User: Which surface of this RidA family protein does the antibody Fv cover?

Target: MTLPFSTYRRAGNLVFLSGDVGFDKNGELVAGGLAAETTQTLANIDTKLQDLGLGLADVVSLTCYVTDITDKATMDGAYLEAFQGLPLPTRTTIEVSALPAGLSLEITAVAFDTGR

Starting Fv: VH: EVQLVESGGGLVQPGRSLRLSCAASGFTFSSQLMHWVRQAPGKGLEWVSGINHKGNVADYADSVKGRFTISRDNAKNSLYLQMNSLRAEDTALYYCAKLPLFTYWGGHSSAYWGQGTLVTVSS VL: DIQMTQSPSSLSASVGDRVTITCRASQSIYSGLNWFQHKPGKAPKLLIYGASSLKSGVPSRFSGSGSGTDFTLTISSLQPEDFATYYCQQSDWTIIRTFGQGTKLEIK

Here is the predicted structure of the unmutated complex.
Amino acid sequence: MTLPFSTYRRAGNLVFLSGDVGFDKNGELVAGGLAAETTQTLANIDTKLQDLGLGLADVVSLTCYVTDITDKATMDGAYLEAFQGLPLPTRTTIEVSALPAGLSLEITAVAFDTGR
Amino acid sequence: EVQLVESGGGLVQPGRSLRLSCAASGFTFSSQLMHWVRQAPGKGLEWVSGINHKGNVADYADSVKGRFTISRDNAKNSLYLQMNSLRAEDTALYYCAKLPLFTYWGGHSSAYWGQGTLVTVSS
Amino acid sequence: DIQMTQSPSSLSASVGDRVTITCRASQSIYSGLNWFQHKPGKAPKLLIYGASSLKSGVPSRFSGSGSGTDFTLTISSLQPEDFATYYCQQSDWTIIRTFGQGTKLEIK
């Protein structure tokens, strides 16, 4: 058993995703600071949802974990750009003392599958 | 071409201090976790310390905690190791390194090492 | 902190032999285990990452297996250039990157 958790789980029409971070396709943290990290994190979430026939428009709730809350406006700008033209989910942003691998941002998502 | 160039090694007496530097080029230094790894004469590789991309999270091997401080200056593409209260057992070749990162989000296989800078702690 | 124990600490073998080196973590590191080859005067070279993934350009005679706490590096048919010291190195959820003590592989 490689990981002690699932990438996603369905509960009725809800899809719960494990947290994601600003790694590119090569597993490297993207350059450009928190703005670029936010953009890439949401793109990674969107990619996982597309594997399920869903997308960012189907996200109903986000929880954002940051290690520096004073940088929240930077995250907000990239977040709003990623959701441009889409319904906004509920969102909570929390400062934490640390994230895995010394990272600055992690985002978890819950999506709703409307049955398309 | 990726390069990591260490400097600042030398001969010092026990109880004294040294500061090592590492100049990085050929990759986006400011987005990478960076590490110091040492090898004492006739011994294996020992991880000494690591620091995150922003420089605000760091950790240390137990053998150096409280004596060594890792830092970085992303504007200068430079990594540092401040070594205080040096002991004979700190004698080693010190490498600046980028090491593989492997997490459930993914990982990378990139690993880069400098040539090392020799620190000798002797009376 | 996670401790990494390699076995054996040294090994004598002949060209053509199959060689197995083991590494045990003091707690589960899932698949976060890398293998390095180190020759005197050279930088360490990554062979295997993520327990079993072969680094591009590394010969296919090298393979890795295991997960959790127990890991193995295998060289299926030893070549003259494979005489070196081999290290396992953990990569867990932290910044810490602990090495095993090394396995010196010598020509018989």
């Amino acid at each position: 058993m490689t990981l002690p958790f699932s990438t996603y789980r369905r509960a009725g029409n809800l899809v719960f995703l494990s947290g994601d971070v600003g790694f590119d396709k090569n597993g490297e943290l993207v350059a450009g600071g928190l703005a670029a990290e936010t953009t890439q994190t949401l793109a990674n979430i969107d990619t996982k949802l597309q594997d399920l026939g869903l997308g960012l428009a189907d996200v109903v709730s986000l929880t954002c974990y940051v290690t520096d809350i004073t940088d929240k406006a930077t995250m907000d700008g990239a977040y709003l750009e990623a959701f441009q033209g889409l319904p906004l989910p509920t969102r909570t942003t929390i400062e934490v003392s640390a994230l895995p691998a010394g990272l600055s941002l992690e985002i978890t998502a819950v999506a709703f599958d409307t049955g398309r | 071409e990726v390069q990591l160039v260490e400097s600042g090694g030398g001969l010092v007496q026990p109880g004294r201090s040294l500061r090592l530097s590492c100049a990085a080029s050929g990759f986006t230094f400011s987005s990478q976790l960076m590490h110091w790894v040492r090898q004492a004469p006739g011994k294996g590789l020992e991880w000494v310390s690591g620091i995150n991309h922003k420089g605000n999270v760091a950790d240390y091997a137990d053998s150096v905690k409280g004596r060594f401080t890792i830092s970085r200056d992303n504007a200068k593409n430079s990594l540092y190791l401040q070594m205080n209260s040096l002991r004979a057992e700190d004698t080693a070749l010190y490498y600046c390194a980028k090491l593989p990162l492997f997490t459930y989000w993914g990982g990378h296989s990139s690993a880069y090492w400098g040539q090392g800078t020799l620190v000798t702690v002797s009376s | 902190d996670i401790q990494m124990t390699q076995s054996p600490s040294s090994l004598s073998a002949s060209v053509g032999d199959r060689v197995t080196i083991t590494c045990r973590a003091s707690q589960s590191i899932y698949s976060g285990l890398n293998w390095f080859q180190h020759k005197p005067g050279k930088a360490p070279k990554l062979l295997i990452y993520g327990a079993s993934s072969l680094k591009s350009g590394v010969p296919s005679r090298f393979s890795g297996s295991g997960s959790g706490t127990d890991f193995t590096l295998t060289i299926s048919s030893l070549q003259p250039e494979d005489f070196a010291t081999y290290y396992c190195q953990q990569s867990d959820w932290t910044i810490i990157r602990t090495f095993g003590q090394g396995t010196k592989l010598e020509i018989k």

Reply: It covers mostly loops: the target's N-terminus, a stretch leading into a helix, and a loop near the C-terminus. Every structure and outcome here is computed, not measured. Numbering is sequential along each chain. Antibody residues carry HC (heavy chain) or LC (light chain), and all others are the target's.

User: What do HC p.Lys54Leu and HC p.Ala58Thr do?

Reply: HC Lys54 grazes Asp71 and Ser104, while HC Ala58 has no lasting contact. The mutant scores level with the parent sequence, meaning the best design so far, and is not kept. The leucine rests against Ser104, and hydrogen bonds to Glu37 and Thr67 appear nearby, without evident benefit.

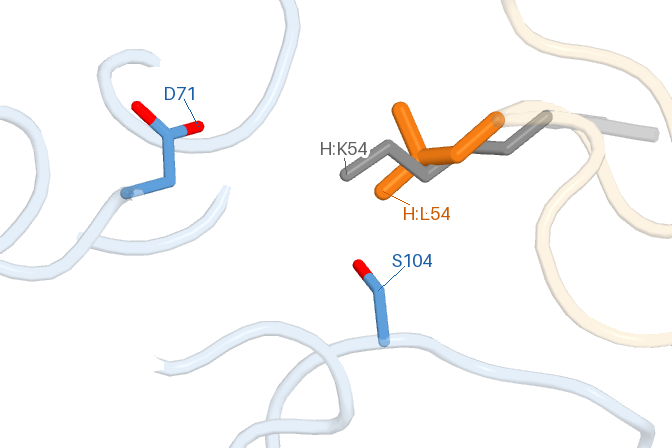
HC p.Lys54Leu near Asp71 and Ser104, with the old side chain gray, the new one orange and target residues blue. Throughout, dashed lines are the polar contacts of just the one model drawn; the discussion ignores those that don't recur across predictions.

User: What about HC p.Ser31Gly, HC p.Asn56Tyr and LC p.Tyr30His?

Reply: HC Ser31 hydrogen-bonds to the Leu29 backbone, HC Asn56 brushes Thr67, and LC Tyr30 lies against Pro4. Predicted affinity decreases sharply. No reliable binding mode emerges, so contacts cannot explain the loss.

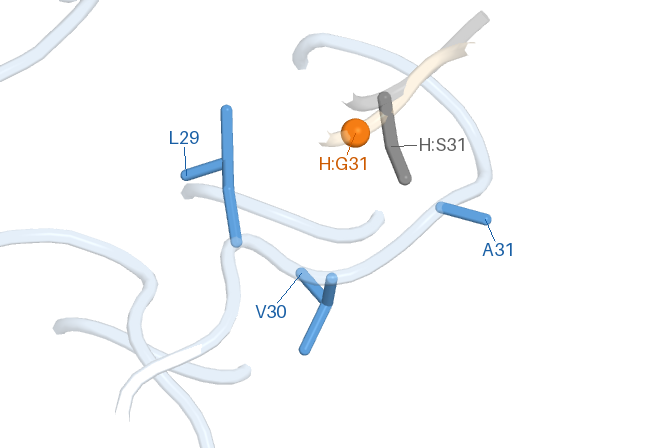
HC p.Ser31Gly beside target Leu29, Val30 and Ala31.

User: And HC p.Lys54Leu with HC p.His108Asn and LC p.Ser31Trp?

Reply: HC Lys54 skims Asp71 and Ser104, HC His108 sits against Gly27 and Glu28, and LC Ser31 grazes Thr2. Predicted affinity increases, and this becomes the parent sequence. The leucine meets Gly33 and Ser104, the asparagine hydrogen-bonds to Glu28, and the tryptophan covers Met1, though HC Lys98 loses its salt bridge to Glu28. The earlier leucine mutant is neutral, which suggests that the amide donor or the added nonpolar contact at Met1 contributes.

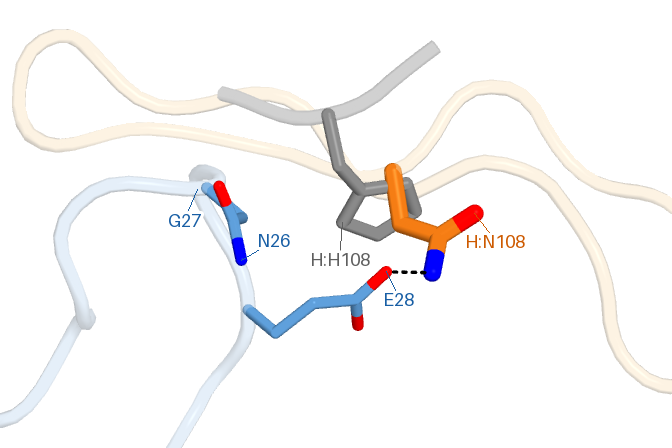
HC p.His108Asn beside target Asn26, Gly27 and Glu28.

User: How do HC p.Asn56Thr, HC p.Leu101Trp and HC p.Thr103Ile fare?

Reply: HC Asn56 brushes Thr67 and Asp68, HC Leu101 leans on Phe23, and HC Thr103 grazes Phe23 and Ala101. The mutant scores below the parent sequence. The tryptophan reaches Phe23, Leu29 and Leu103, but the other new residues hold no contact, and packing at Glu37 and Thr67 disappears. Those losses may outweigh the extra hydrophobic contact.

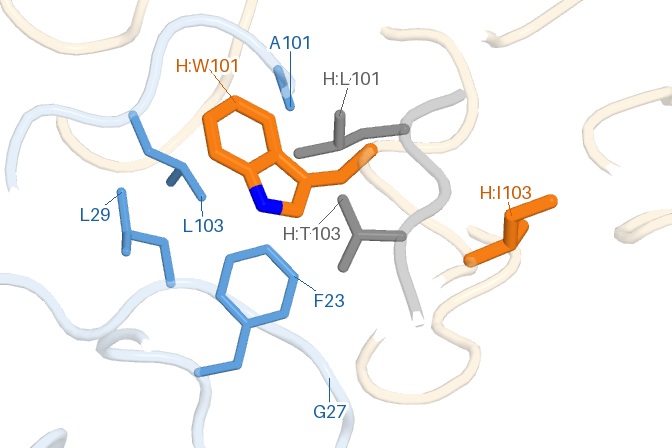
HC p.Leu101Trp and HC p.Thr103Ile near target Phe23, Leu29 and Leu103.

User: What about HC p.Asn56Thr, HC p.Gly107Trp and LC p.Thr94Ser?

Reply: HC Gly107 shares a backbone hydrogen bond with Gly27, HC Asn56 skims Thr67 and Asp68, and LC Thr94 skims Ala101. The set is computed to be unfavorable. The antibody shifts, the new tryptophan finds no partner, and HC Trp105 loses its hydrogen bond to Gly19. The loop may need glycine's flexibility, though that mutation is not isolated.

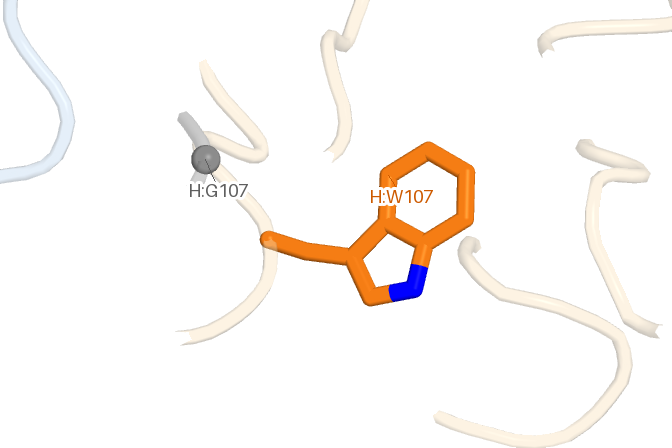
HC p.Gly107Trp, with the old binder laid onto the new pose and no target residue close enough to draw.

User: And HC p.Ser31Thr with LC p.Ile95Arg?

Reply: HC Ser31 rests on Leu29, and LC Ile95 on Gly102. The pair is predicted to be harmless but is not kept. Both contacts persist and the threonine adds Ala31, perhaps offset by HC Leu101 leaving Phe23.

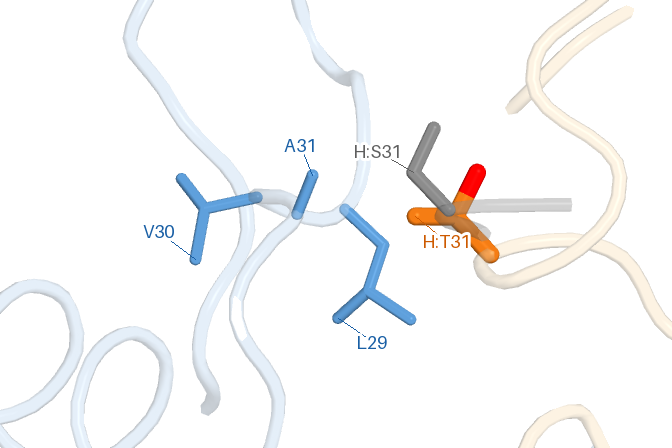
HC p.Ser31Thr beside target Leu29, Val30 and Ala31.

User: What happens with HC p.Leu54Gln and HC p.Trp105Gln?

Reply: HC Leu54 touches Gly33 and Ser104. HC Trp105 hydrogen-bonds to the Gly19 backbone in a pocket also lined by Asp20, Val21, Phe23, Pro100, Leu103 and Glu106. Predicted affinity decreases greatly. The antibody moves, and although HC Gln54 hydrogen-bonds to Ser104, HC Gln105 only grazes Asp20. A smaller, flexible side chain probably cannot fill the indole's space.

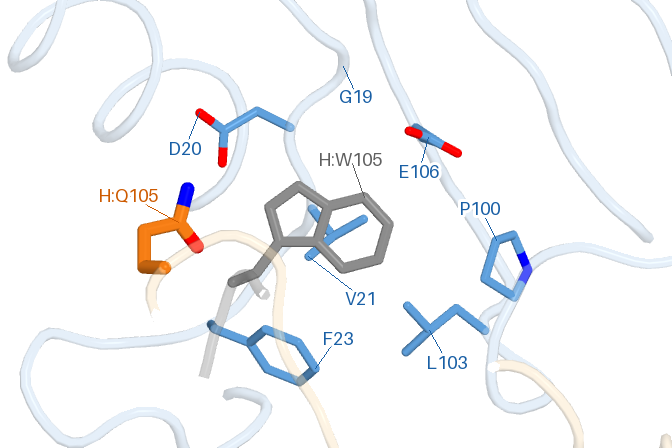
HC p.Trp105Gln with target Gly19, Asp20, Phe23 and Leu103.

User: How about HC p.Ser31Trp and HC p.Gly106Tyr?

Reply: HC Ser31 contacts Leu29, and HC Gly106 lightly touches Phe23 and Gly27. The mutant scores far below the parent sequence. Its placement is uncertain, so crowding by either large ring is only a guess.

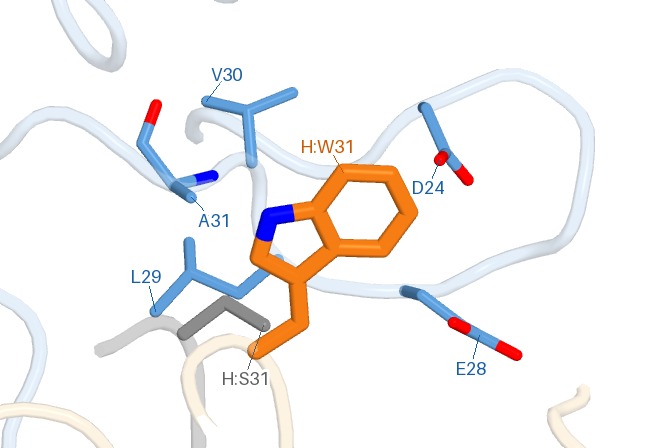
HC p.Ser31Trp near target Glu28, Leu29 and Ala31.

User: And HC p.Leu101Ser with HC p.Gly106Asn?

Reply: HC Leu101 lies against Phe23, while HC Gly106 skims Phe23 and Gly27. The pair is predicted to be very harmful, again without a dependable structure. Both mutants lacking HC Gly106 fare badly, hinting that a side chain fits poorly there, but losing the leucine may also matter.

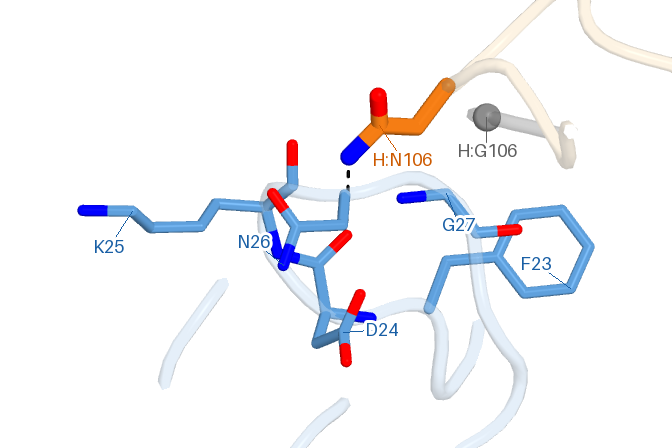
HC p.Gly106Asn near target Phe23, Asp24 and Gly27.

User: What do HC p.Asn52Ser, HC p.Val57Thr and HC p.Trp105Val do?

Reply: HC Asn52 hydrogen-bonds to the Gly102 backbone, HC Val57 touches Thr67, and HC Trp105 fills its pocket. The combination is computed to be strongly unfavorable. The serine only brushes Gly102, the threonine loses Thr67, and the valine keeps just Val21. An underfilled pocket and lost hydrogen bonds are the likely costs.

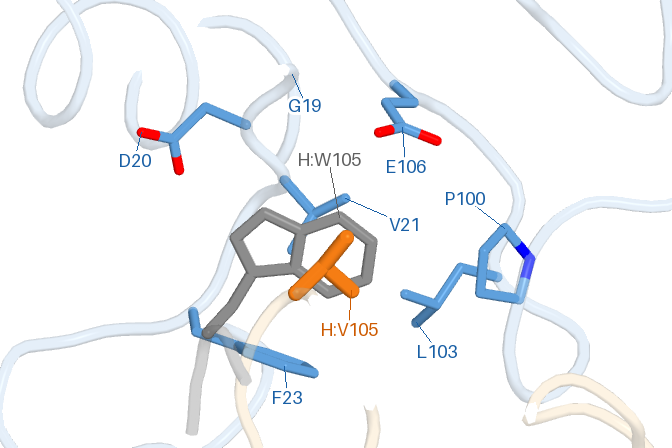
HC p.Trp105Val with target Gly19, Val21, Phe23 and Leu103.

User: What about HC p.Ser31Leu and LC p.Thr94Arg?

Reply: HC Ser31 sits on Leu29, and LC Thr94 grazes Ala101. Predicted affinity is about unchanged, so the parent sequence stays. The leucine spans Leu29, Val30 and Ala31, while the arginine finds no stable partner. Packing lost elsewhere, at Phe23 and Glu37, may cancel any gain.

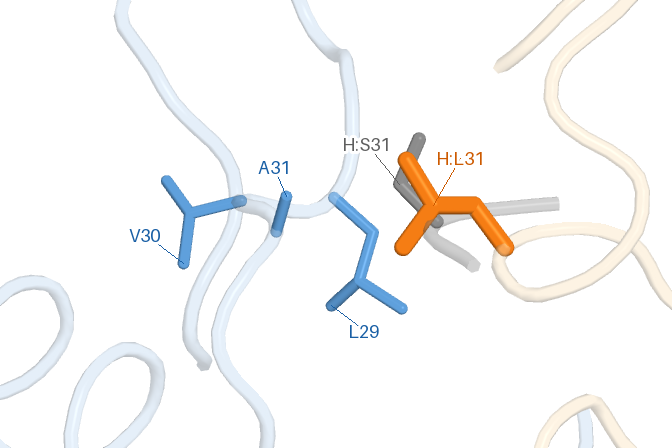
HC p.Ser31Leu beside target Leu29, Val30 and Ala31.

User: And HC p.Ser30Glu with HC p.Val57Thr?

Reply: HC Ser30 just reaches Ala31, and HC Val57 rests on Thr67. The mutant scores above the parent sequence and replaces it. The glutamate settles against Ala31, while the threonine only skims Thr67. Glutamate's longer reach may help, but these small changes explain the gain poorly.

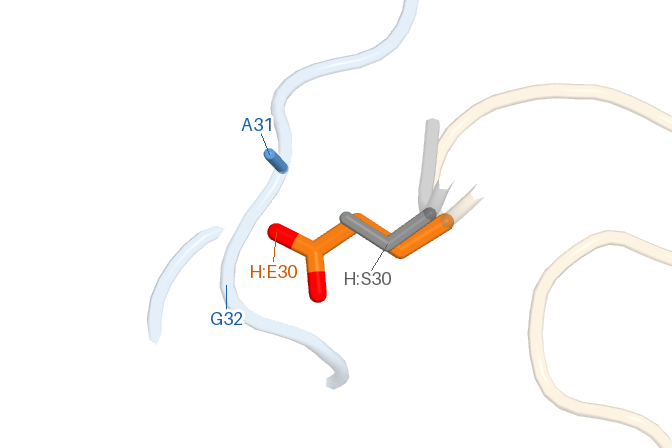
HC p.Ser30Glu beside target Ala31 and Gly32.

User: How do HC p.Leu33Phe and HC p.Thr57Phe fare?

Reply: HC Leu33 brushes Ala101 and Gly102, and HC Thr57 brushes Thr67. The pair is predicted to be helpful and is carried forward. HC Phe33 lies against Gly102 and Leu103, and HC Phe57 against Ala98 and Gly102, while HC Asn52 and LC Ile95 give up their packing on Gly102. Glycine leaves the backbone accessible, which plausibly suits flat rings, though neither mutation can be credited alone.

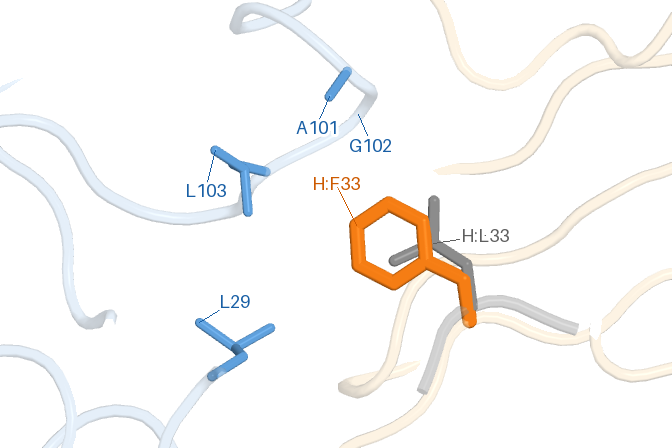
HC p.Leu33Phe near target Ala101, Gly102 and Leu103.

User: What about HC p.Leu54Asp, HC p.Phe57Lys and HC p.Gly107Ile?

Reply: HC Leu54 contacts Gly33, HC Phe57 covers Ala98 and Gly102, and HC Gly107 hydrogen-bonds to Gly27. Predicted affinity decreases steeply. The antibody repositions, with the aspartate grazing Ser104, the lysine unengaged and the isoleucine on Met1. Charges replacing nonpolar contacts, the loss of glycine, or both could be responsible.

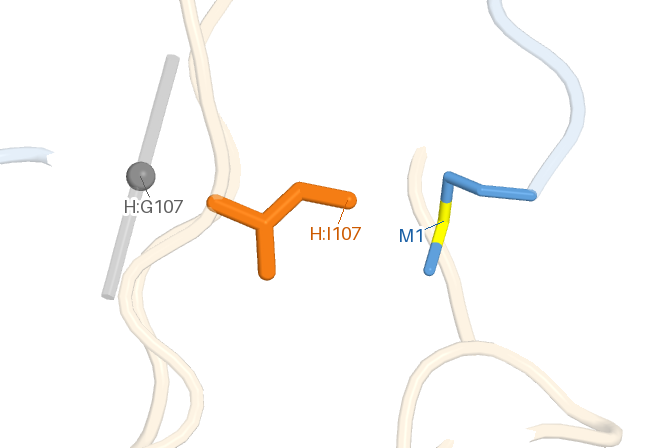
HC p.Gly107Ile near target Met1, with the old binder laid onto the new pose.

User: And HC p.Glu30Ile, HC p.His53Gln and LC p.Trp93Phe?

Reply: HC Glu30 touches Ala31, HC His53 lies against Leu29 and Glu37 and hydrogen-bonds to the latter, and LC Trp93 shares a backbone hydrogen bond with Ala101. This mutant scores far below the parent sequence. Nearly all those contacts survive, apart from the packing on Glu37, so they do not explain so large a drop.

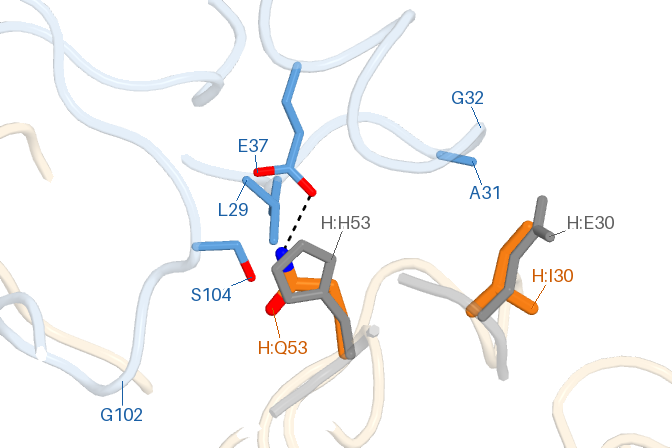
HC p.His53Gln and HC p.Glu30Ile near target Leu29, Ala31 and Glu37.

User: What happens with HC p.Thr103Met and HC p.Trp105Met?

Reply: HC Thr103 skims Phe23, Ala101 and Leu103, and HC Trp105 occupies the pocket by Gly19. The pair is computed to be highly unfavorable. HC Met103 gains Phe23, Pro100 and Leu103, but HC Met105 only brushes Asp20 and Phe23, and contacts with Gly33, Thr67 and Asp68 are lost. Hydrophobicity alone apparently cannot replace the indole's shape and hydrogen bond.

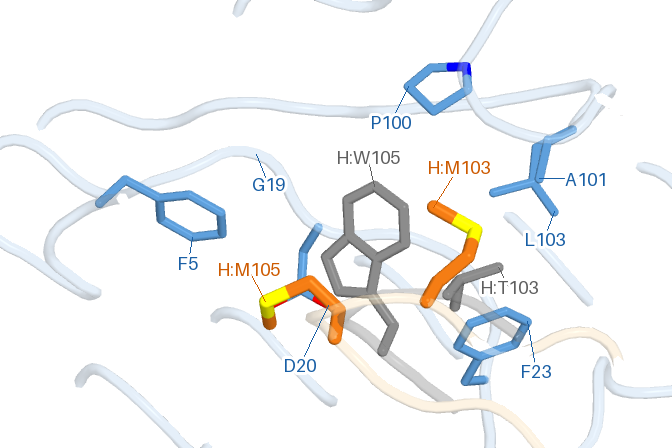
HC p.Trp105Met and HC p.Thr103Met near target Asp20, Phe23, Pro100 and Leu103.

User: Which design is best overall?

Reply: The one carrying HC p.Ser30Glu, HC p.Leu33Phe, HC p.Lys54Leu, HC p.Val57Phe, HC p.His108Asn and LC p.Ser31Trp. It scores far above the start, with a confidently modelled interface.

Final Fv: VH: EVQLVESGGGLVQPGRSLRLSCAASGFTFESQFMHWVRQAPGKGLEWVSGINHLGNFADYADSVKGRFTISRDNAKNSLYLQMNSLRAEDTALYYCAKLPLFTYWGGNSSAYWGQGTLVTVSS VL: DIQMTQSPSSLSASVGDRVTITCRASQSIYWGLNWFQHKPGKAPKLLIYGASSLKSGVPSRFSGSGSGTDFTLTISSLQPEDFATYYCQQSDWTIIRTFGQGTKLEIK

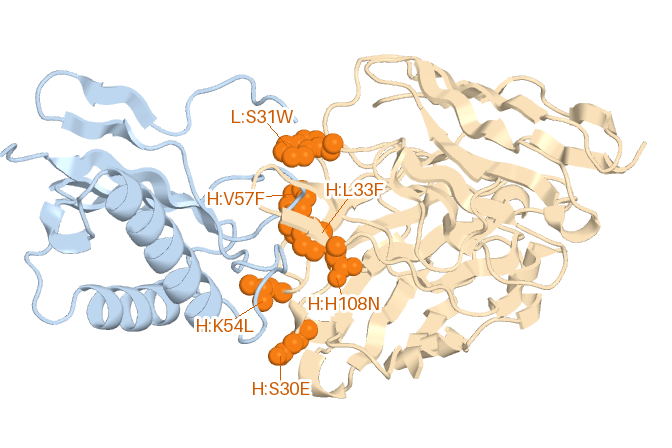
The final complex, with the target pale blue, the binder pale orange and side chains that differ from the start as orange spheres.

User: What does this target want from a binder?

Reply: The predictions favor HC Trp105 filling the pocket and hydrogen-bonding to Gly19, with HC Tyr104 against Leu3 and Phe5 and glycines at HC 106 and 107. They favor aromatic rings at HC 33 and 57 around Gly102, along with HC Leu54 on Gly33, HC Glu30 on Ala31 and LC Trp31 on Met1. Polar side chains supply further hydrogen bonds: HC Asn52 to Gly102, HC His53 to Glu37, HC Asn56 to Thr67 and HC Asn108 to Glu28.

Because the mutations come in groups, each preference is an inference. Extra packing at HC 31 shows no net gain. The predictions argue against shrinking HC Trp105, adding side chains at HC 106 or 107, replacing HC Asn56, or putting charges at HC 54 and 57 together.